# Side-chain swaps in a minibinder against ribosomal protein bL9

The binder covers one face of a long helix in large ribosomal subunit protein bL9 from Eubacteriales, together with the edges of nearby strands. A leucine and an isoleucine form a small hydrophobic patch on this face, surrounded by charged and amide side chains.

Target sequence: MKVILLKDVKGKGKKGQVVNVSDGYATNFLFPRGLAEEANNNNMNILNRKNEIERKKKLEEIEEAQKLAEDLKDKEIKIIAKAGENGKLFGAITNKDIALEIKKKFNLDIDKKKVVMDTIKLAGAYDAELKLYAEISTRIRIVVVAQ

Starting binder, 89 residues: SARAARRRRARLDDLFFERGLRRWLRARAEGDRAEAERVERELQARFGRTPAGILFEDFVATEGTLPSEEEVEATVRILRRSLRIKLQQ

A model of the two together, with the target as the first chain:
């Protein structure tokens, strides 16, 4: 019997999956506990519409991340920092600092953990990777100018 | 010319990706896990870490639907764009 899982069921599948189970397992265990429902035409039509809406929403999020990645690619952040005689910064520049600059310059809220870079200890030019969405990232340039 | 050869390769890559994604979407909708996993491996072998890797996991959560042709076309277009962005990096 095909059933639609209403909740995660260990060994059978996750919520929203259509799985084959024995008739007895469905009628004596899954249905009475509200863990699944019969995959009849009406229930399948409802599931199909729900899944289509969720997929469309995911694709829209991906498209927005793609546009943002393209807009930000190779954009530049300039940081003026105090440095000693040899260009060594008095305070290192970290991904937290870059996340703050990204919000300031691009009005983008990004988790510092999504800013992938080495800690910057010298004035100069560097790159950072911004992780915008699952497997969608872009590169920005960081220019640290000694004061 | 080298430019004409690059354009031909890009068109072949796009066709391979689209055909693979359509096979994958059909396999997922039909619950054919073995075919879906085989397609995933083929795409990863050709393109490396594909932008669709996490999407394959998300689409498992919505497994059990038969996407319309319109939805399939939109999905293919969007994921091909993700592939282009990744390959530019």
């Amino acid at each position: 019997m095909k059933v639609i899982l209403l909740k995660d069921v260990k060994g059978k599948g996750k919520k929203g999956q259509v799985v084959n189970v024995s008739d007895g397992y469905a009628t004596n265990f899954l249905f009475p506990r509200g863990l699944a429902e019969e995959a009849n035409n009406n229930n399948m039509n409802i599931l199909n519409r729900k899944n289509e809406i969720e997929r469309k929403k995911k694709l829209e999020e991906i498209e927005e991340a793609q546009k943002l990645a393209e807009d930000l690619k190779d954009k530049e952040i300039k940081i003026i920092a105090k440095a000693g005689e040899n260009g060594k910064l008095f305070g290192a520049i970290t991904n937290k600092d870059i996340a703050l600059e990204i919000k300031k310059k691009f009005n983008l809220d990004i988790d510092k953990k999504k800013v992938v870079m080495d800690t910057i200890k010298l004035a100069g030019a560097y790159d950072a990777e911004l992780k915008l969405y699952a497997e969608i990232s872009t590169r920005i340039r960081i220019v640290v100018v000694a004061q | 010319s080298a430019r004409a050869a690059r354009r031909r390769r890009a068109r072949l890559d796009d066709l391979f990706f689209e055909r693979g994604l359509r096979r994958w979407l059909r396999a997922r909708a039909e619950g054919d896990r073995a075919e879906a996993e085989r397609v995933e491996r083929e795409l990863q072998a050709r393109f490396g870490r594909t932008p669709a890797g996490i999407l394959f996991e998300d689409f498992v959560a919505t497994e059990g639907t038969l996407p319309s042709e319109e939805e399939v076309e939109a999905t293919v277009r969007i994921l091909r764009r993700s592939l282009r962005i990744k390959l530019q990096q």

At the start, the binder's Leu55 in helix 3 and Ile78 in helix 4 both rest on target Ile62, and Ile78 also reaches target Leu59. The loop between these helices lies against target Asn48 and Asn51. Below, target residues are marked as such, and all others belong to the binder.

Each mutant is made from the best design so far, called the baseline, and compared with it. All structures and binding outcomes are computational predictions, and none has been measured.

## F59W

Phe59, in helix 3, lies against target Arg55. From what the model says, F59W likely enhances binding. Trp59 keeps the same partner, and Ile54 gains contact with target Lys58, while Thr65 and Glu71 lose some packing. The broader indole ring may offer a better surface for the flat, charged end of the arginine. This mutant becomes the baseline.

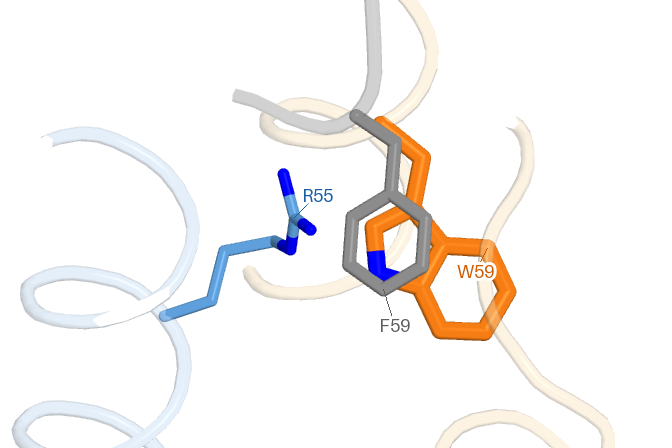
F59W beside target Arg55, with the old binder laid onto the new pose, the old side chain gray, the new one orange and the target's residues blue. Here and below, any dashes link polar atoms that lie close in one sampled model; the description keeps to bonds found in a majority of the models.

## T62D

Thr62, in the loop after helix 3, rests on target Asn51. Predicted affinity for T62D is sharply down, and the swap is dropped. The mutant cannot be placed reliably on the target, so its contacts are unknown. Aspartate removes a methyl group and adds a charge that may be costly to shield from water.

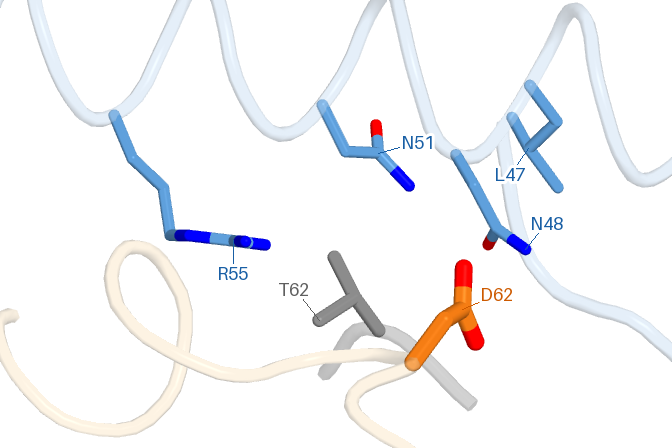
T62D laid onto the earlier design's pose, near target Leu47, Asn48, Asn51 and Arg55.

## R49I/E63A/R81F

Loop residue Arg49 grazes target Ala134 and Glu135, and the binder's Glu63 grazes target Val18. Arg81, in helix 4, lies on target Gln66 and forms a salt bridge with target Glu70. Against the baseline, R49I/E63A/R81F is predicted to make a far poorer binder. No dependable pose emerges. Phenylalanine cannot replace the salt bridge, which is a plausible cost, but the three swaps are not separated.

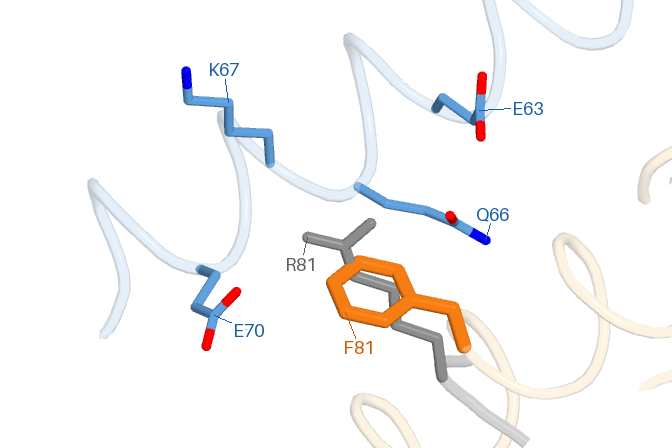
R81F with target Glu63, Gln66, Lys67 and Glu70.

## E63M

The binder's Glu63, in light contact with target Val18, is now swapped alone. E63M retains about the baseline's computed affinity and is not carried forward. Methionine finds no lasting partner, suggesting that this loop side chain contributes little in the current pose.

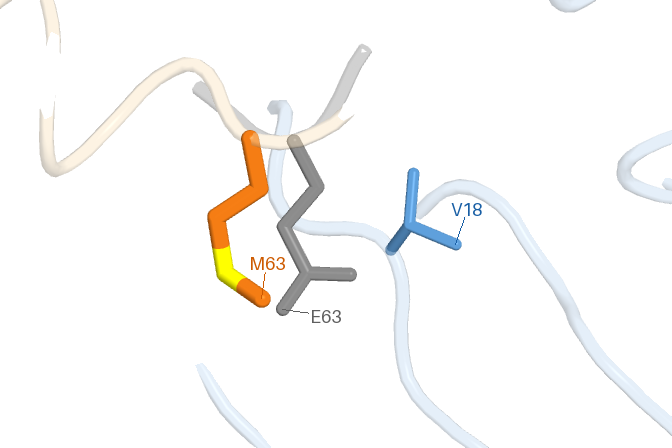
E63M beside target Val18.

## T65S/I85A

Loop residue Thr65 only brushes target Asn48, whereas Ile85 in helix 4 sits against target Gln66, Ala69 and Glu70. With T65S/I85A introduced, predicted affinity rises, and both swaps join the baseline.

The binder shifts, and Ala85 has no steady contact. Hydrogen bonds involving the backbone now link Ser65 to target Arg55 and binder Glu63 to target Asn51. Glu71 reaches target Leu59, and Ile54 trades target Lys58 for target Glu135, although Gln89 loses its bond to target Ser137. Smaller side chains may let the loop settle closer, but neither swap can be credited alone.

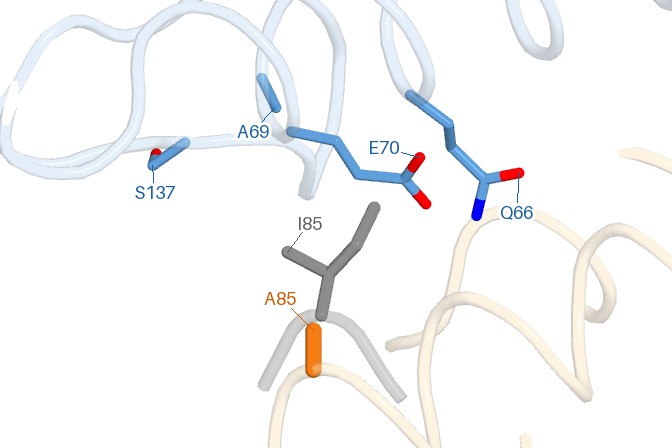
I85A with target Gln66, Ala69, Glu70 and Ser137.

## D58S/I78A

Asp58, in helix 3, forms a salt bridge with target Lys58. Ile78 nestles among target Ile62, Glu63 and Gln66. According to the model, D58S/I78A likely diminishes binding greatly. Ser58 scarcely reaches the target, Ala78 keeps only the backbone hydrogen bond to target Gln66, and Pro51 and Ile54 come off target Glu135. Losing a charge pair and central hydrophobic packing together probably outweighs the few contacts gained elsewhere.

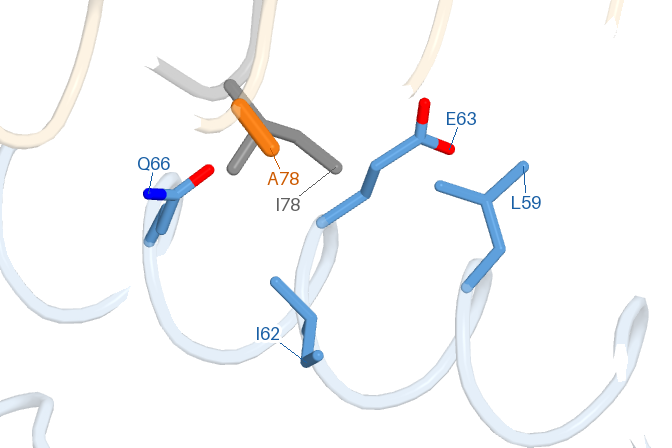
I78A facing target Leu59, Ile62, Glu63 and Gln66.

## G64S/E71Q/I78T

Gly64, in the loop, just meets target Asn48. Glu71, in helix 4, pairs with target Arg55 and lies against target Lys56 and Leu59, while Ile78 covers target Ile62. The affinity prediction for G64S/E71Q/I78T points down, so the baseline stands.

Ser64 adds hydrogen bonds to target Asn48 and Asn51. However, Gln71 exchanges the salt bridge for a hydrogen bond to target Glu52, and Thr78 packs only against target Ile62. Arg77 also loses its salt bridge to target Glu63. The new hydrogen bonds apparently do not repay the lost charge pairs and nonpolar surface.

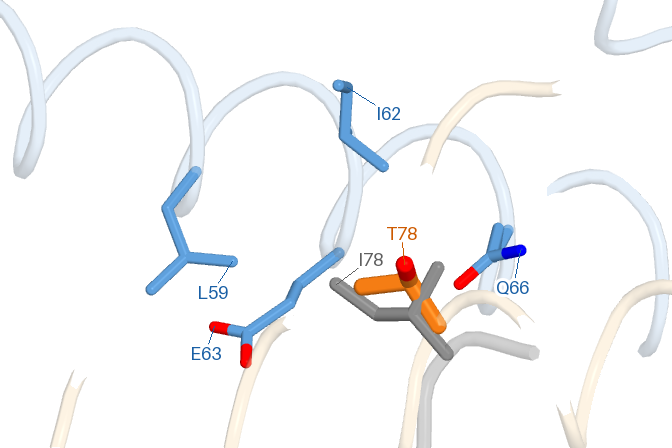
I78T facing target Leu59, Ile62, Glu63 and Gln66.

## R49H/I78L

Arg49 skims target Glu135, and Ile78 contacts target Ile62, Glu63 and Gln66. Relative to the baseline, R49H/I78L is predicted to leave a much weaker binder. His49 remains marginal and Leu78 still covers the hydrophobic patch, but Glu71 leaves target Leu59 and Arg77 parts from target Glu63. Leucine's different branching may disturb how helix 4 sits. These modest changes do not fully explain so large a loss, and His49 may share the blame.

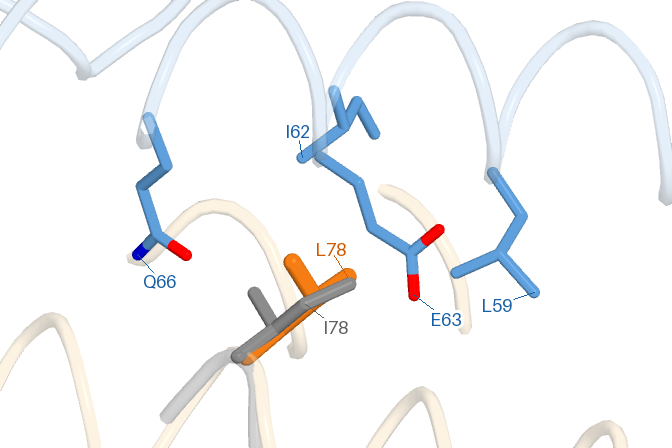
I78L facing target Leu59, Ile62, Glu63 and Gln66.

## S65G/R81Q

Ser65 makes a backbone hydrogen bond to target Arg55. Arg81 lies along target Gln66 and close to the like charge of target Lys67. For S65G/R81Q, modelled affinity is greatly diminished versus the baseline.

Gln81 stays on target Gln66 without the repulsion, but Gly65 loses its hydrogen bond, as does binder Glu63 with target Asn51. Glycine may make the loop too flexible to hold these bonds, although the effect of removing the arginine is not isolated.

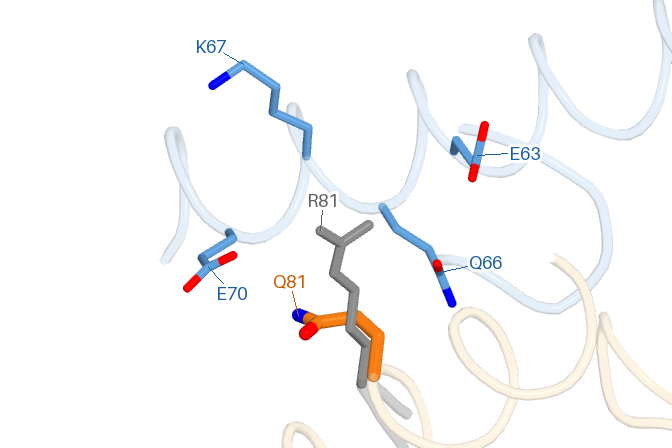
R81Q with target Glu63, Gln66, Lys67 and Glu70.

## D14G/E71D/T75L

Asp14, in helix 1, has no stable contact with the target. In helix 4, Glu71 forms a salt bridge with target Arg55 and touches target Lys56 and Leu59, while Thr75 hardly reaches that leucine. With D14G/E71D/T75L in place, expected affinity rises, and all three swaps are carried forward.

Asp71 pairs with both target Arg55 and Lys56, and Leu75 and Trp59 close over target Leu59. Ser65 gains a backbone bond to target Asn48 and Arg81 a salt bridge to target Glu63, while Ile54 leaves target Ala134. Since Gly14 makes no steady contact, fuller hydrophobic cover and better charge pairing are the likeliest reasons, though no swap is tested alone.

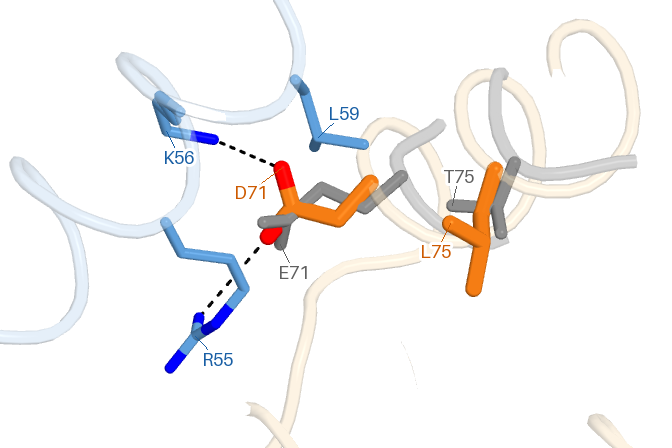
E71D and T75L with target Arg55, Lys56 and Leu59.

## I78R

Ile78 now touches target Leu59, Ile62, Glu63 and Gln66. The model indicates that I78R likely weakens binding severely. It finds no trustworthy pose for the mutant. Although target Glu63 is nearby, a long, charged side chain probably cannot be accommodated over the hydrophobic patch. Here the loss can be assigned to position 78 alone.

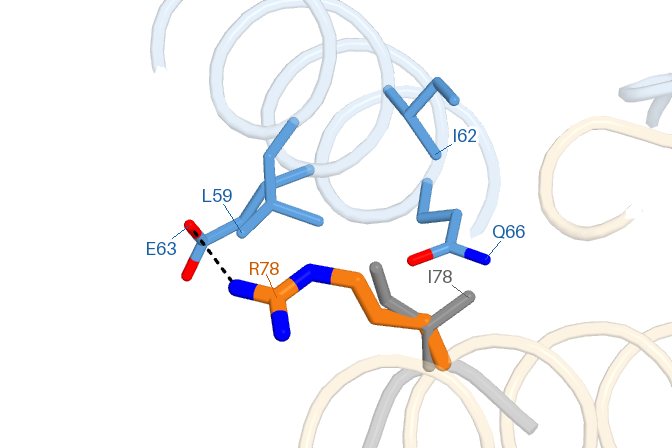
I78R with target Leu59, Ile62, Glu63 and Gln66.

## G64H

Gly64 makes only glancing contact with target Asn48. Predicted affinity for G64H is flat, and glycine stays. His64 lies against target Val18 and Met44 and makes a backbone hydrogen bond to target Asn48, while Ser65 loses its own bond to that residue. The gains and the loss may simply cancel.

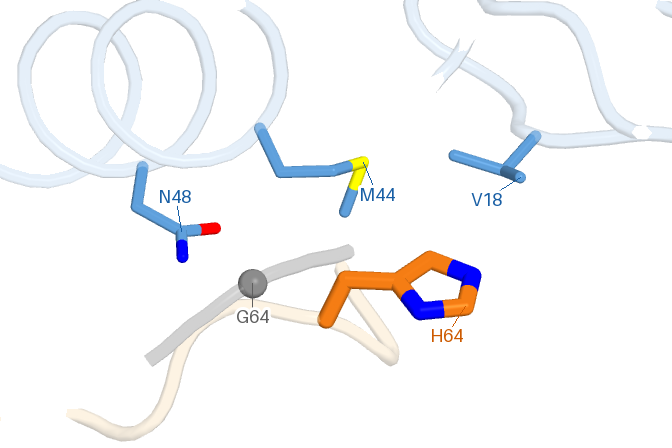
G64H with target Val18, Met44 and Asn48.

## S68W

Ser68, in the loop before helix 4, brushes target Lys56. Against the baseline, S68W is predicted to leave binding essentially unchanged, and it is not kept. Even tryptophan only skims target Glu52 and Lys56, so its bulk probably remains mostly in solvent.

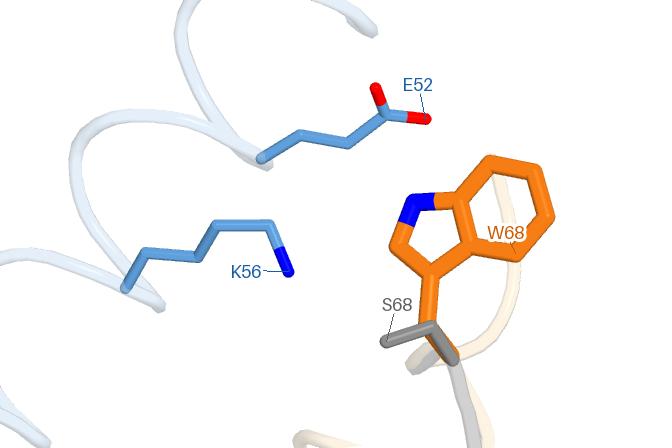
S68W near target Glu52 and Lys56.

## W59V/R77K/I78N

Trp59 covers target Arg55 and Leu59, Arg77 in helix 4 pairs with target Glu63, and Ile78 sits on the hydrophobic patch. The computed affinity of W59V/R77K/I78N stands far below the baseline's. No reliable bound arrangement is found. Lysine preserves the charge, so the smaller Val59 and the polar Asn78 are the more likely causes.

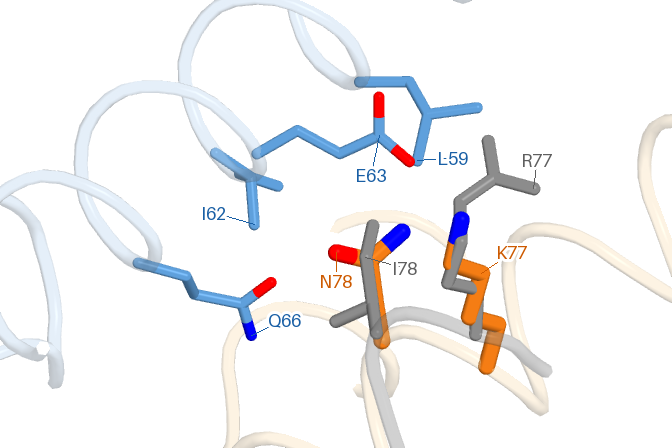
I78N and R77K with target Leu59, Ile62, Glu63 and Gln66.

## L55P

Leu55, in helix 3, fits against target Lys58, Leu59 and Ile62. With L55P introduced, predicted affinity falls steeply. Pro55 contacts target Glu135 instead, Pro51 leaves target Glu135 and Ile136, and Asp58 loses its salt bridge to target Lys58. Proline lacks both leucine's reach and a backbone amide hydrogen, so it probably distorts the helix as well as removing packing.

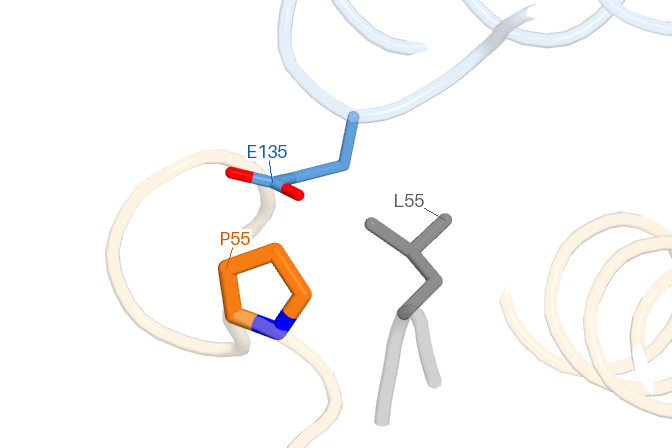
L55P beside target Glu135, with the old binder laid onto the new pose.

## L66Q/I78M

Loop residue Leu66 lightly touches target Arg55, and Ile78 spans target Leu59, Ile62, Glu63 and Gln66. From what the model says, L66Q/I78M likely diminishes binding.

Gln66 of the binder remains peripheral. Met78 keeps the hydrophobic partners and the backbone bond but no longer packs against target Glu63 or Gln66. Leu75 comes off target Leu59, Arg77 loses its salt bridge, and Arg81 approaches the like-charged target Lys67. Flexible methionine may seat helix 4 less well than isoleucine, though L66Q could contribute.

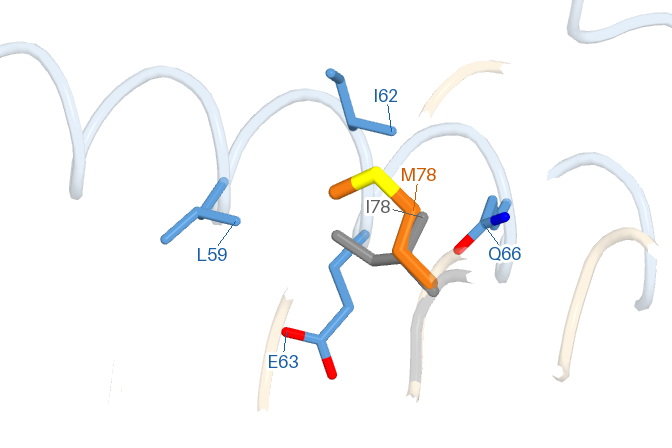
I78M facing target Leu59, Ile62, Glu63 and Gln66.

## Q88K

Gln88, at the end of helix 4, forms a hydrogen bond with target Lys73. The affinity prediction for Q88K is level with the baseline, which is retained. Lys88 loses the bond and hardly meets the target lysine, suggesting that this contact at the rim is worth little.

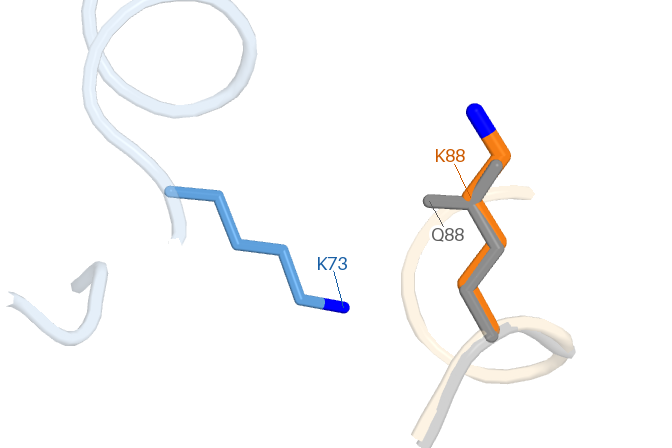
Q88K beside target Lys73.

## The resulting design

The best design carries D14G/F59W/T65S/E71D/T75L/I85A. It is predicted to bind far better than the starting design, and its interface is modelled with confidence.

Final sequence: SARAARRRRARLDGLFFERGLRRWLRARAEGDRAEAERVERELQARFGRTPAGILFEDWVATEGSLPSEEDVEALVRILRRSLRAKLQQ

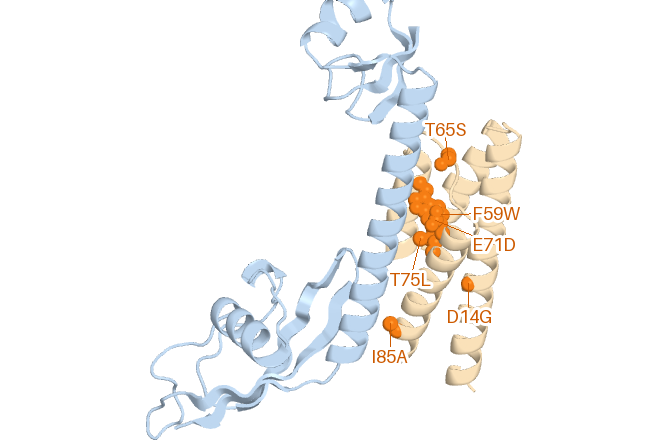
The whole final complex, with the target pale blue, the binder pale orange and the side chains that differ from the start as orange spheres.

## What this target wants from a binder

The predictions favor hydrophobic cover for target Leu59 and Ile62, supplied by Leu55, Leu75 and Ile78, with a large aromatic residue at position 59 lying on target Arg55. Around this center they favor complementary charges: Asp58 and Asp71 face target Lys58, Arg55 and Lys56, while Arg77 and Arg81 face target Glu63 and Glu70. The preferred loop holds Ser65 and makes backbone hydrogen bonds to target Asn48, Asn51 and Arg55, in a design that also has a small residue at position 85.

The swaps tested singly at peripheral positions 63, 64, 68 and 88 make little predicted difference, even when they add contacts. The predictions argue against aspartate at 62, proline at 55 and, less directly, glycine at 65. Above all, they favor keeping isoleucine at 78. Every mutant that replaces it fares worse, even with leucine or methionine, although only arginine is tested alone.